Fitting a minibinder to biotin carboxyl carrier protein

A protein surface that mixes nonpolar side chains, charged groups and exposed backbone poses a chemical problem: a binder must cover the greasy parts without stranding polar groups away from water. The target here, the bacterial biotin carboxyl carrier protein of acetyl-CoA carboxylase, offered such a surface on its strands and loops.

Target sequence: MDLEQLKSLLKAFDEHSLTELTLKKDDEKIIIRREPAQVAATHPVSPPIVTSATSMAAPGAAPHEQAAAEGEAKEEEGEYITSPFVGTFYRAPSPTAKPFVEKGEAVQSGQPLCIVEAMKLMNEIEAEFPCTILDILVENGKPVEYGQRLFKIKRG

Starting binder, 85 residues: SMSIRELLDRMIRIMESSPKLSEAEYAEIYELLEQLARAAAGRDPEVEEMAYQMMRVIKGDMKKGLSKSTKRNMLKFLRYFRAQQ

Predicted complex (target, then binder):
């Protein structure tokens, strides 16, 4: 494999936003991997306790079923906070700062939620009313377009 | 007929005039942005792009009014490009 082929492969890898590409040819094997957000040097948080033997509380009403399936089938409705500018989405004011908000967090009117860096300027996007962040729809450092949904929210 | 500099100065003054602008003031800003895009076309692509982005924002929010953060961000853009004139 020569250098030009390698450059083309890397370009395709970046262009299609792949996370791992394996090329095997005869006795050669090339693996290209991209680590998503990496937490080097982070202290481990407590792992989930996987074996909790809580079985005893025999639930009184034992209808069991996995009837929970179709929960809000019509919950596609929701409110969204969208980007007013084309730019790059950031969840924190600096690479080392805590994110402005996390999934599940209740926020108040005027509270900053993210930054969209557009045309060389950092633009804070704030909540316009009290709401709860149901989901964060863009990864840190990724480009966003005008009107692109950044957060799914619920008033209150 | 107004220059890029004059258009930016006028829009900054309007946006600084009060915390909440009237619908008529937003319409005036929109017209000034149209003039800005024309004045920048072929000369200053960054100012032209900023004008179009701000026009989309104002068109979407003209009746409701801009949020405080969006207005602050737009004013930041206007001041940034004015300083480069």

All structures and binding changes came from computation, and none was measured. At the outset, the binder's third and fourth helices lay against target F85, M119 and L121, flanked by salt bridges to target K120 and E126. Each step made substitutions in the binder and was compared with the best design so far, called the reference.

The first step combined Q53H and S67A, and predicted affinity went down. In helix 3, Q53 had touched target V86 and M119 and hydrogen-bonded to the V86 backbone, while loop residue S67 lay against target E128. Histidine may have been unable to reproduce that bond, but the variant could not be placed reliably, leaving its contacts unknown.

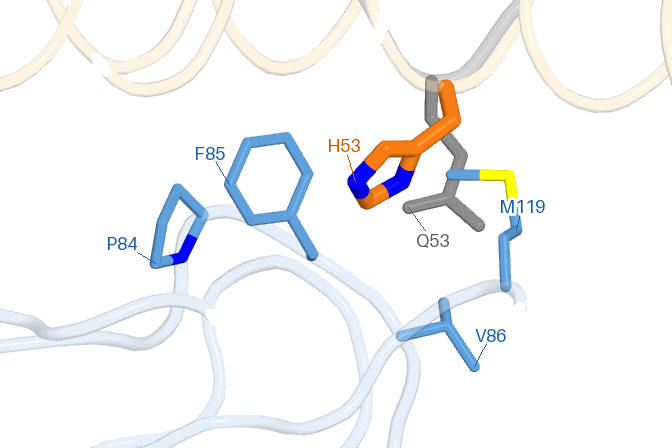
Q53H overlaid on the earlier pose near target F85, V86 and M119, with the old side chain gray, the new one orange and target residues blue. Only one of the repeated predictions is pictured each time, with dashes for its possible hydrogen bonds; some don't hold up in repeat predictions, and the text doesn't count them.

R56A with V57D made the binder, by prediction, bind far worse. Both original helix 3 residues had rested on target Y146, and V57 also on F85. No dependable pose emerged, but shortening one side chain and putting a charge beside aromatic rings plausibly spoiled the packing.

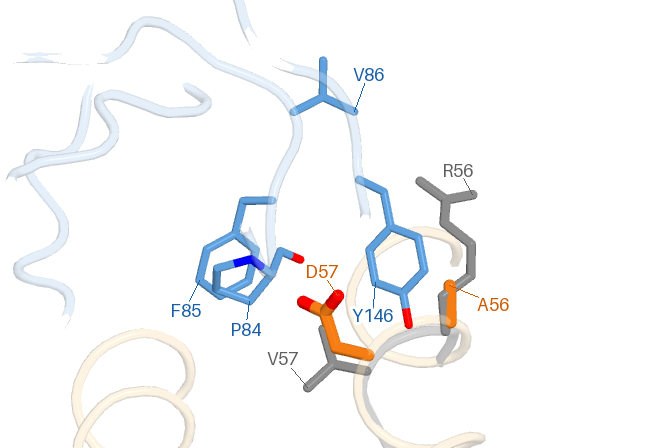
R56A and V57D overlaid on the earlier pose near target F85 and Y146.

For M54L with V57P, the computed result was a large gain, and the variant became the reference. M54 had made no consistent contact, whereas L54 reached target F85. P57 gave up valine's contact with F85 but stayed on Y146. The pair seemingly divided the two rings between them, though neither substitution could be credited alone.

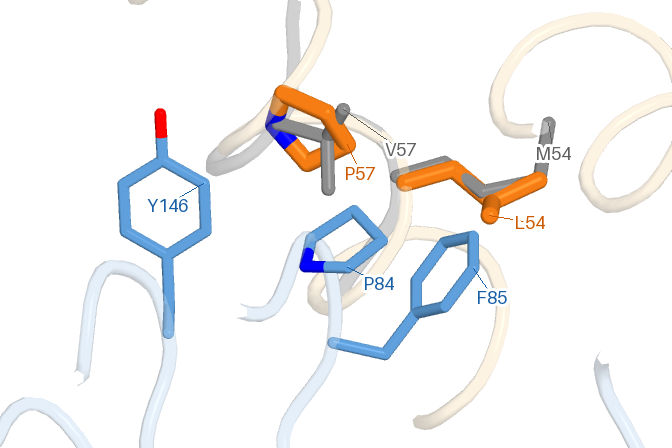
M54L and V57P near target P84, F85 and Y146.

Carrying R72K, M74Q and K76E in helix 4, the binder was predicted to be impaired. K72 only grazed target E126, where arginine had formed a salt bridge, perhaps because lysine has less reach. Q74 still met target F85, but with a more polar side chain. E76 lost lysine's hydrogen bond to the target M122 backbone and most of its contact with L121.

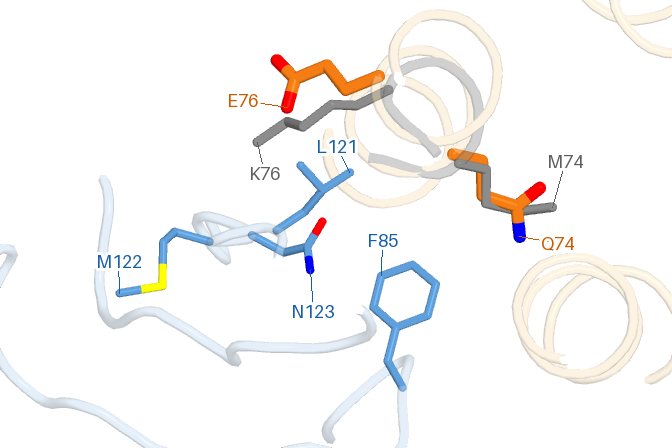
M74Q and K76E near target F85, L121 and M122.

K68R with F77I seemed, in the model, to favor complex formation, and both were carried forward. K68 had only brushed target E128; R68, with its multiple donors, hydrogen-bonded to target S109 and the A127 backbone. The smaller I77 kept target F85, M119 and L121 but released A118 and N123. The binder shifted, bringing its L54 onto M119, so better seating may have contributed.

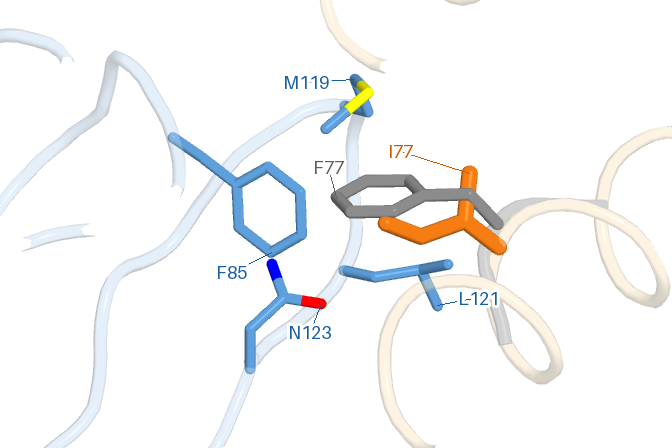
F77I among target F85, M119, L121 and N123.

With L54V and R56H, predicted affinity fell. The shorter V54 left target F85 and scarcely reached M119. H56 stayed on target Y146 but lacked the backbone hydrogen bond seen with R56. These losses apparently outweighed any relief from removing arginine's positive charge near target K11.

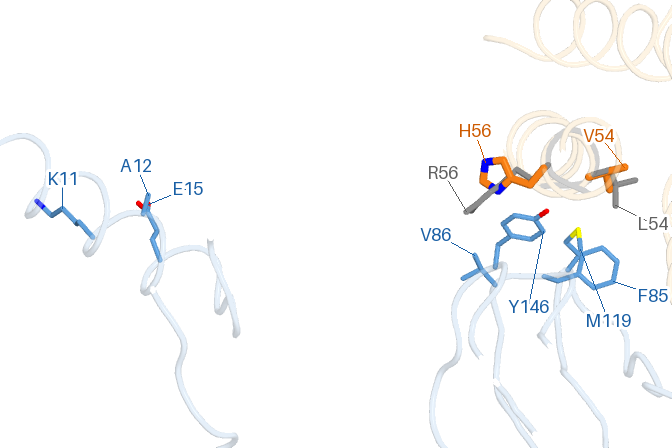
L54V and R56H near target K11, F85, M119 and Y146.

K59I and N73P gave a binder expected to bind far worse. Position 59 made no lasting contact in either form. N73 had touched target F85 and N123 and bonded to the E124 backbone; P73 kept only F85. In the shifted pose, binder Q53 and S69 lost their bonds to the target backbone, and S69 moved from E126 to E128. Proline, which donates no hydrogen bond and can distort a helix, was the likelier cause.

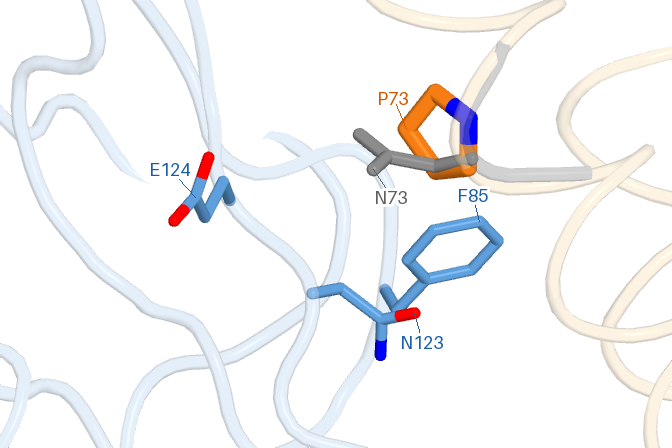
N73P beside target F85, N123 and E124.

The next step tested E48L, P57S and N73Q, and the computed result was a large loss. L48 gave up a hydrogen bond to target Q5, and S57 traded packing on target Y146 for a bond to the P84 backbone. Q73 retained asparagine's contacts, but the binder moved, its S69 leaving target E126 and its S67 bonding to E128. The new polar contacts apparently did not make up for those lost.

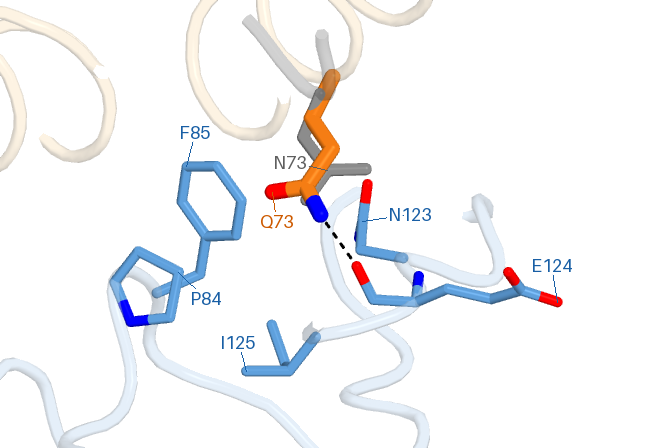
N73Q near target F85, N123 and E124.

Carrying K59R, D61N and S67P, the binder was improved in predicted binding and became the reference. R59 newly grazed target Q38, position 61 remained out of contact, and P67 lay against target E128 as serine had. The pose shifted, and proline may have stiffened the loop, but the contacts did not explain the gain.

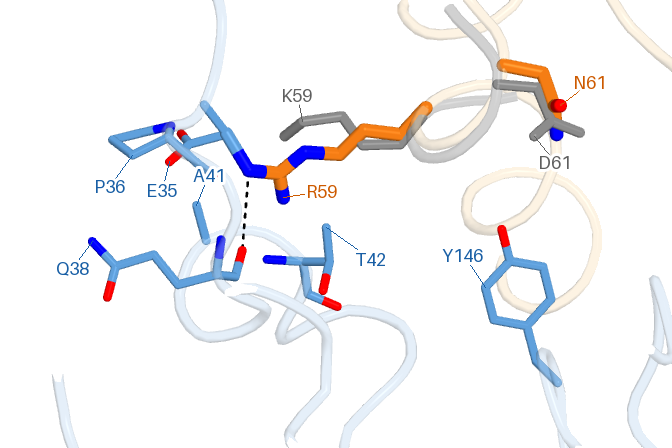
K59R and D61N with target P36, Q38 and Y146.

Q53S, R56K and R72T together appeared to disfavor the modelled complex. S53 and K56 still touched target M119 and Y146, respectively, but the hydrogen bonds to V86 and Y146 were gone. T72 lost the salt bridge to target E126. Binder P57 gained contact with F85, which seemingly could not offset the missing polar links.

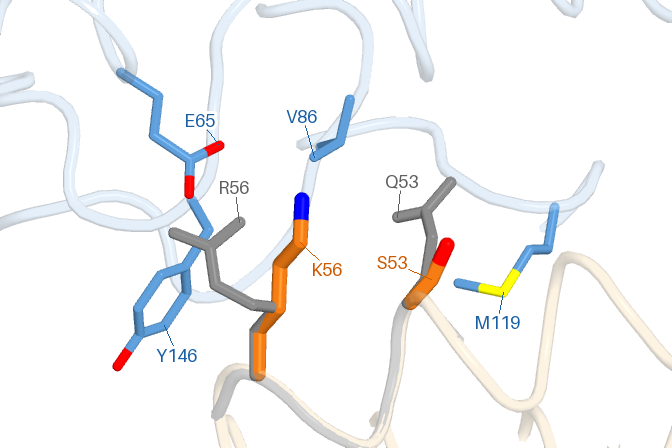
Q53S and R56K near target V86, M119 and Y146.

For R10A, M11I, K71H and K76N, predicted affinity rose, and all were kept. Positions 10 and 11, in helix 1, and position 71 had no persistent target contact before or after. N76 lost the bond to the target M122 backbone and only skimmed L121. The contacts left this gain unexplained, but suggested that the same lost bond need not have caused the earlier decline with K76E.

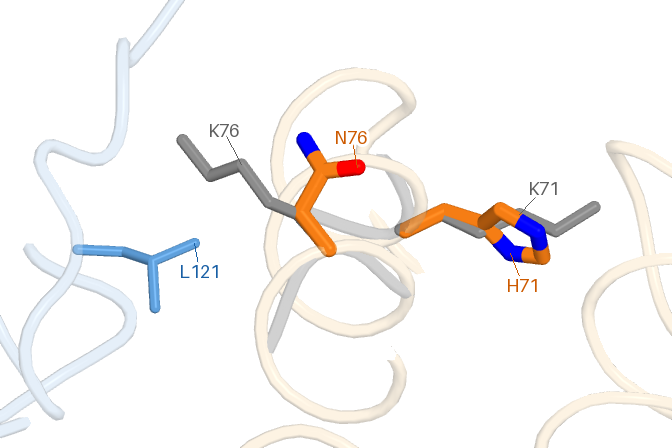
K71H and K76N with target L121.

R43K with I77V made the binder bind about the same in the prediction, so the reference stood. Loop position 43 stayed clear of the target. V77 held target M119 and L121 but lost F85, as did binder L54 in the shifted pose. Binder F81 moved onto M119, possibly compensating.

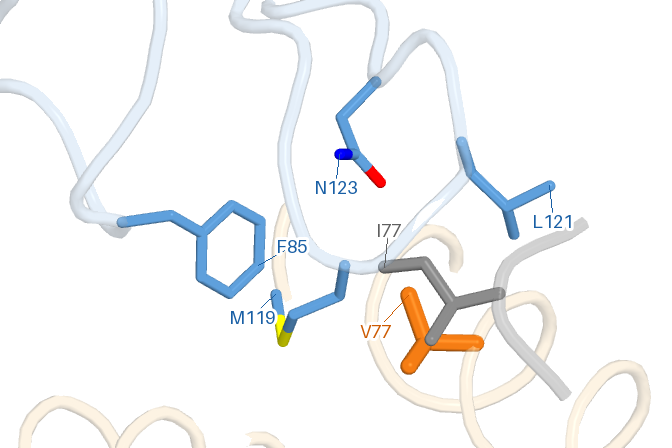
I77V near target F85, M119 and L121.

For Q53D with P67Y, the computed result was a loss. D53 still touched target M119 but lost the V86 backbone bond, perhaps because aspartate is shorter and lacks an amide donor. Y67 lay on target E128 as proline had. The pose changed, placing binder F81 on M119 and breaking the bond from binder R56 to Y146.

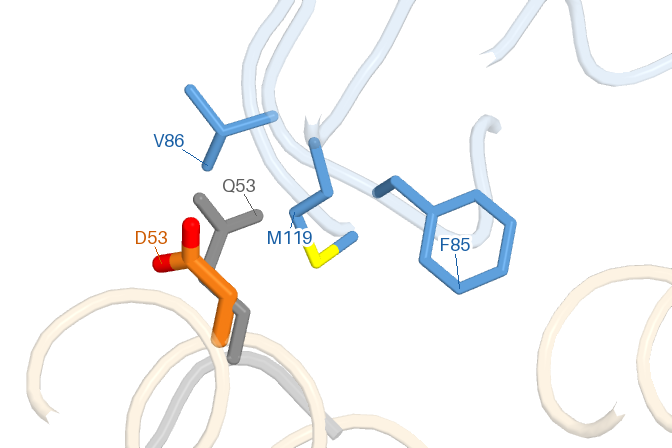
Q53D near target F85, V86 and M119.

Carrying R68Y and T70H, the binder was greatly impaired in predicted binding. R68, by then linked to target E128 through a backbone hydrogen bond, gave way to a tyrosine with no stable contact. H70 kept threonine's contact with target P84 and added I125 as the binder shifted. Losing a positive charge beside an acidic patch, or adding bulk at position 70, could have been responsible.

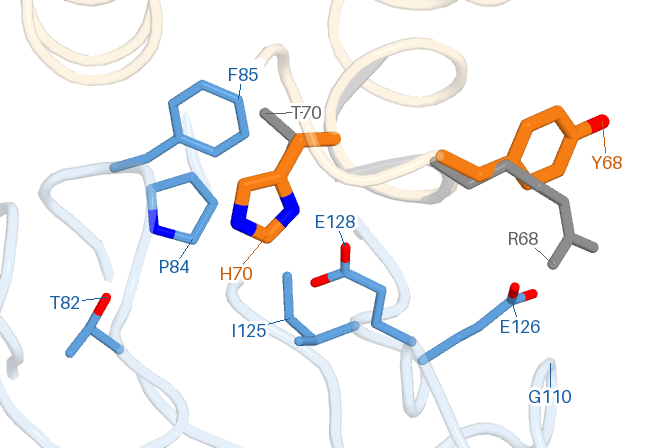
R68Y and T70H near target P84, I125, E126 and E128.

M50K, Q53V and T70V seemed strongly to disfavor the modelled complex. Binder M50 and Q53 had covered target M119, and T70 had rested on P84. The new pose was too uncertain to interpret, but lysine brought charge to a nonpolar contact, and valine's side chain could not replace glutamine's bond to target V86.

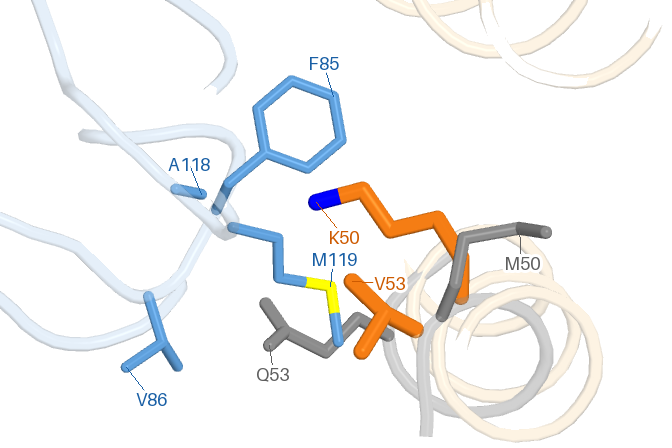
M50K and Q53V overlaid on the earlier pose near target V86 and M119.

The best design overall carried R10A, M11I, M54L, V57P, K59R, D61N, S67P, K68R, K71H, K76N and F77I. It was predicted to bind far better than the start, with a confidently modelled interface.

Final binder: SMSIRELLDAIIRIMESSPKLSEAEYAEIYELLEQLARAAAGRDPEVEEMAYQLMRPIRGNMKKGLPRSTHRNMLNILRYFRAQQ

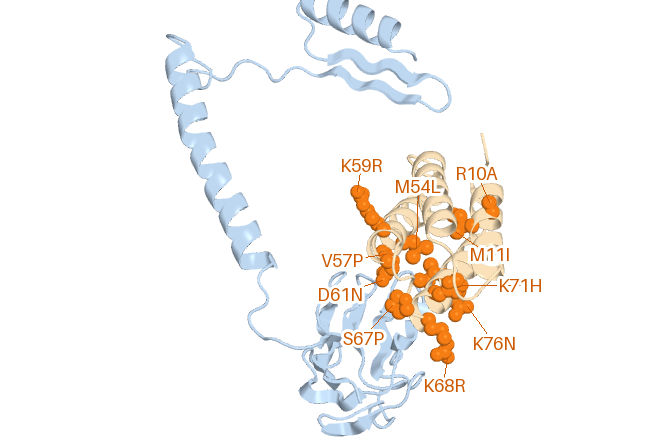
The final complex, with the target pale blue, the binder pale orange and side chains differing from the start shown as orange spheres.

Because substitutions came in groups, preferences at single positions remained inferences. The predictions favored nonpolar cover for target F85, M119 and L121, supplied by binder M50, L54, M74, I77 and Y80, with compact P57 against target Y146. Position 77 did not need an aromatic ring. Around this core they favored hydrogen bonds from binder Q53, R56, S69 and N73 to target V86, Y146, E126 and E124, each involving backbone atoms. They also favored complementary charges, with binder E46 facing target K120 and arginines at 68 and 72 beside target E128 and E126.

The changes to avoid, by the same predictions, were charge at binder positions 50 or 57, a shorter side chain at 54, and replacement of Q53, R56, R68, T70, R72 or N73. Proline accompanied gains at 57 and 67, but a large loss at 73, where it removed a hydrogen bond to the target's strand.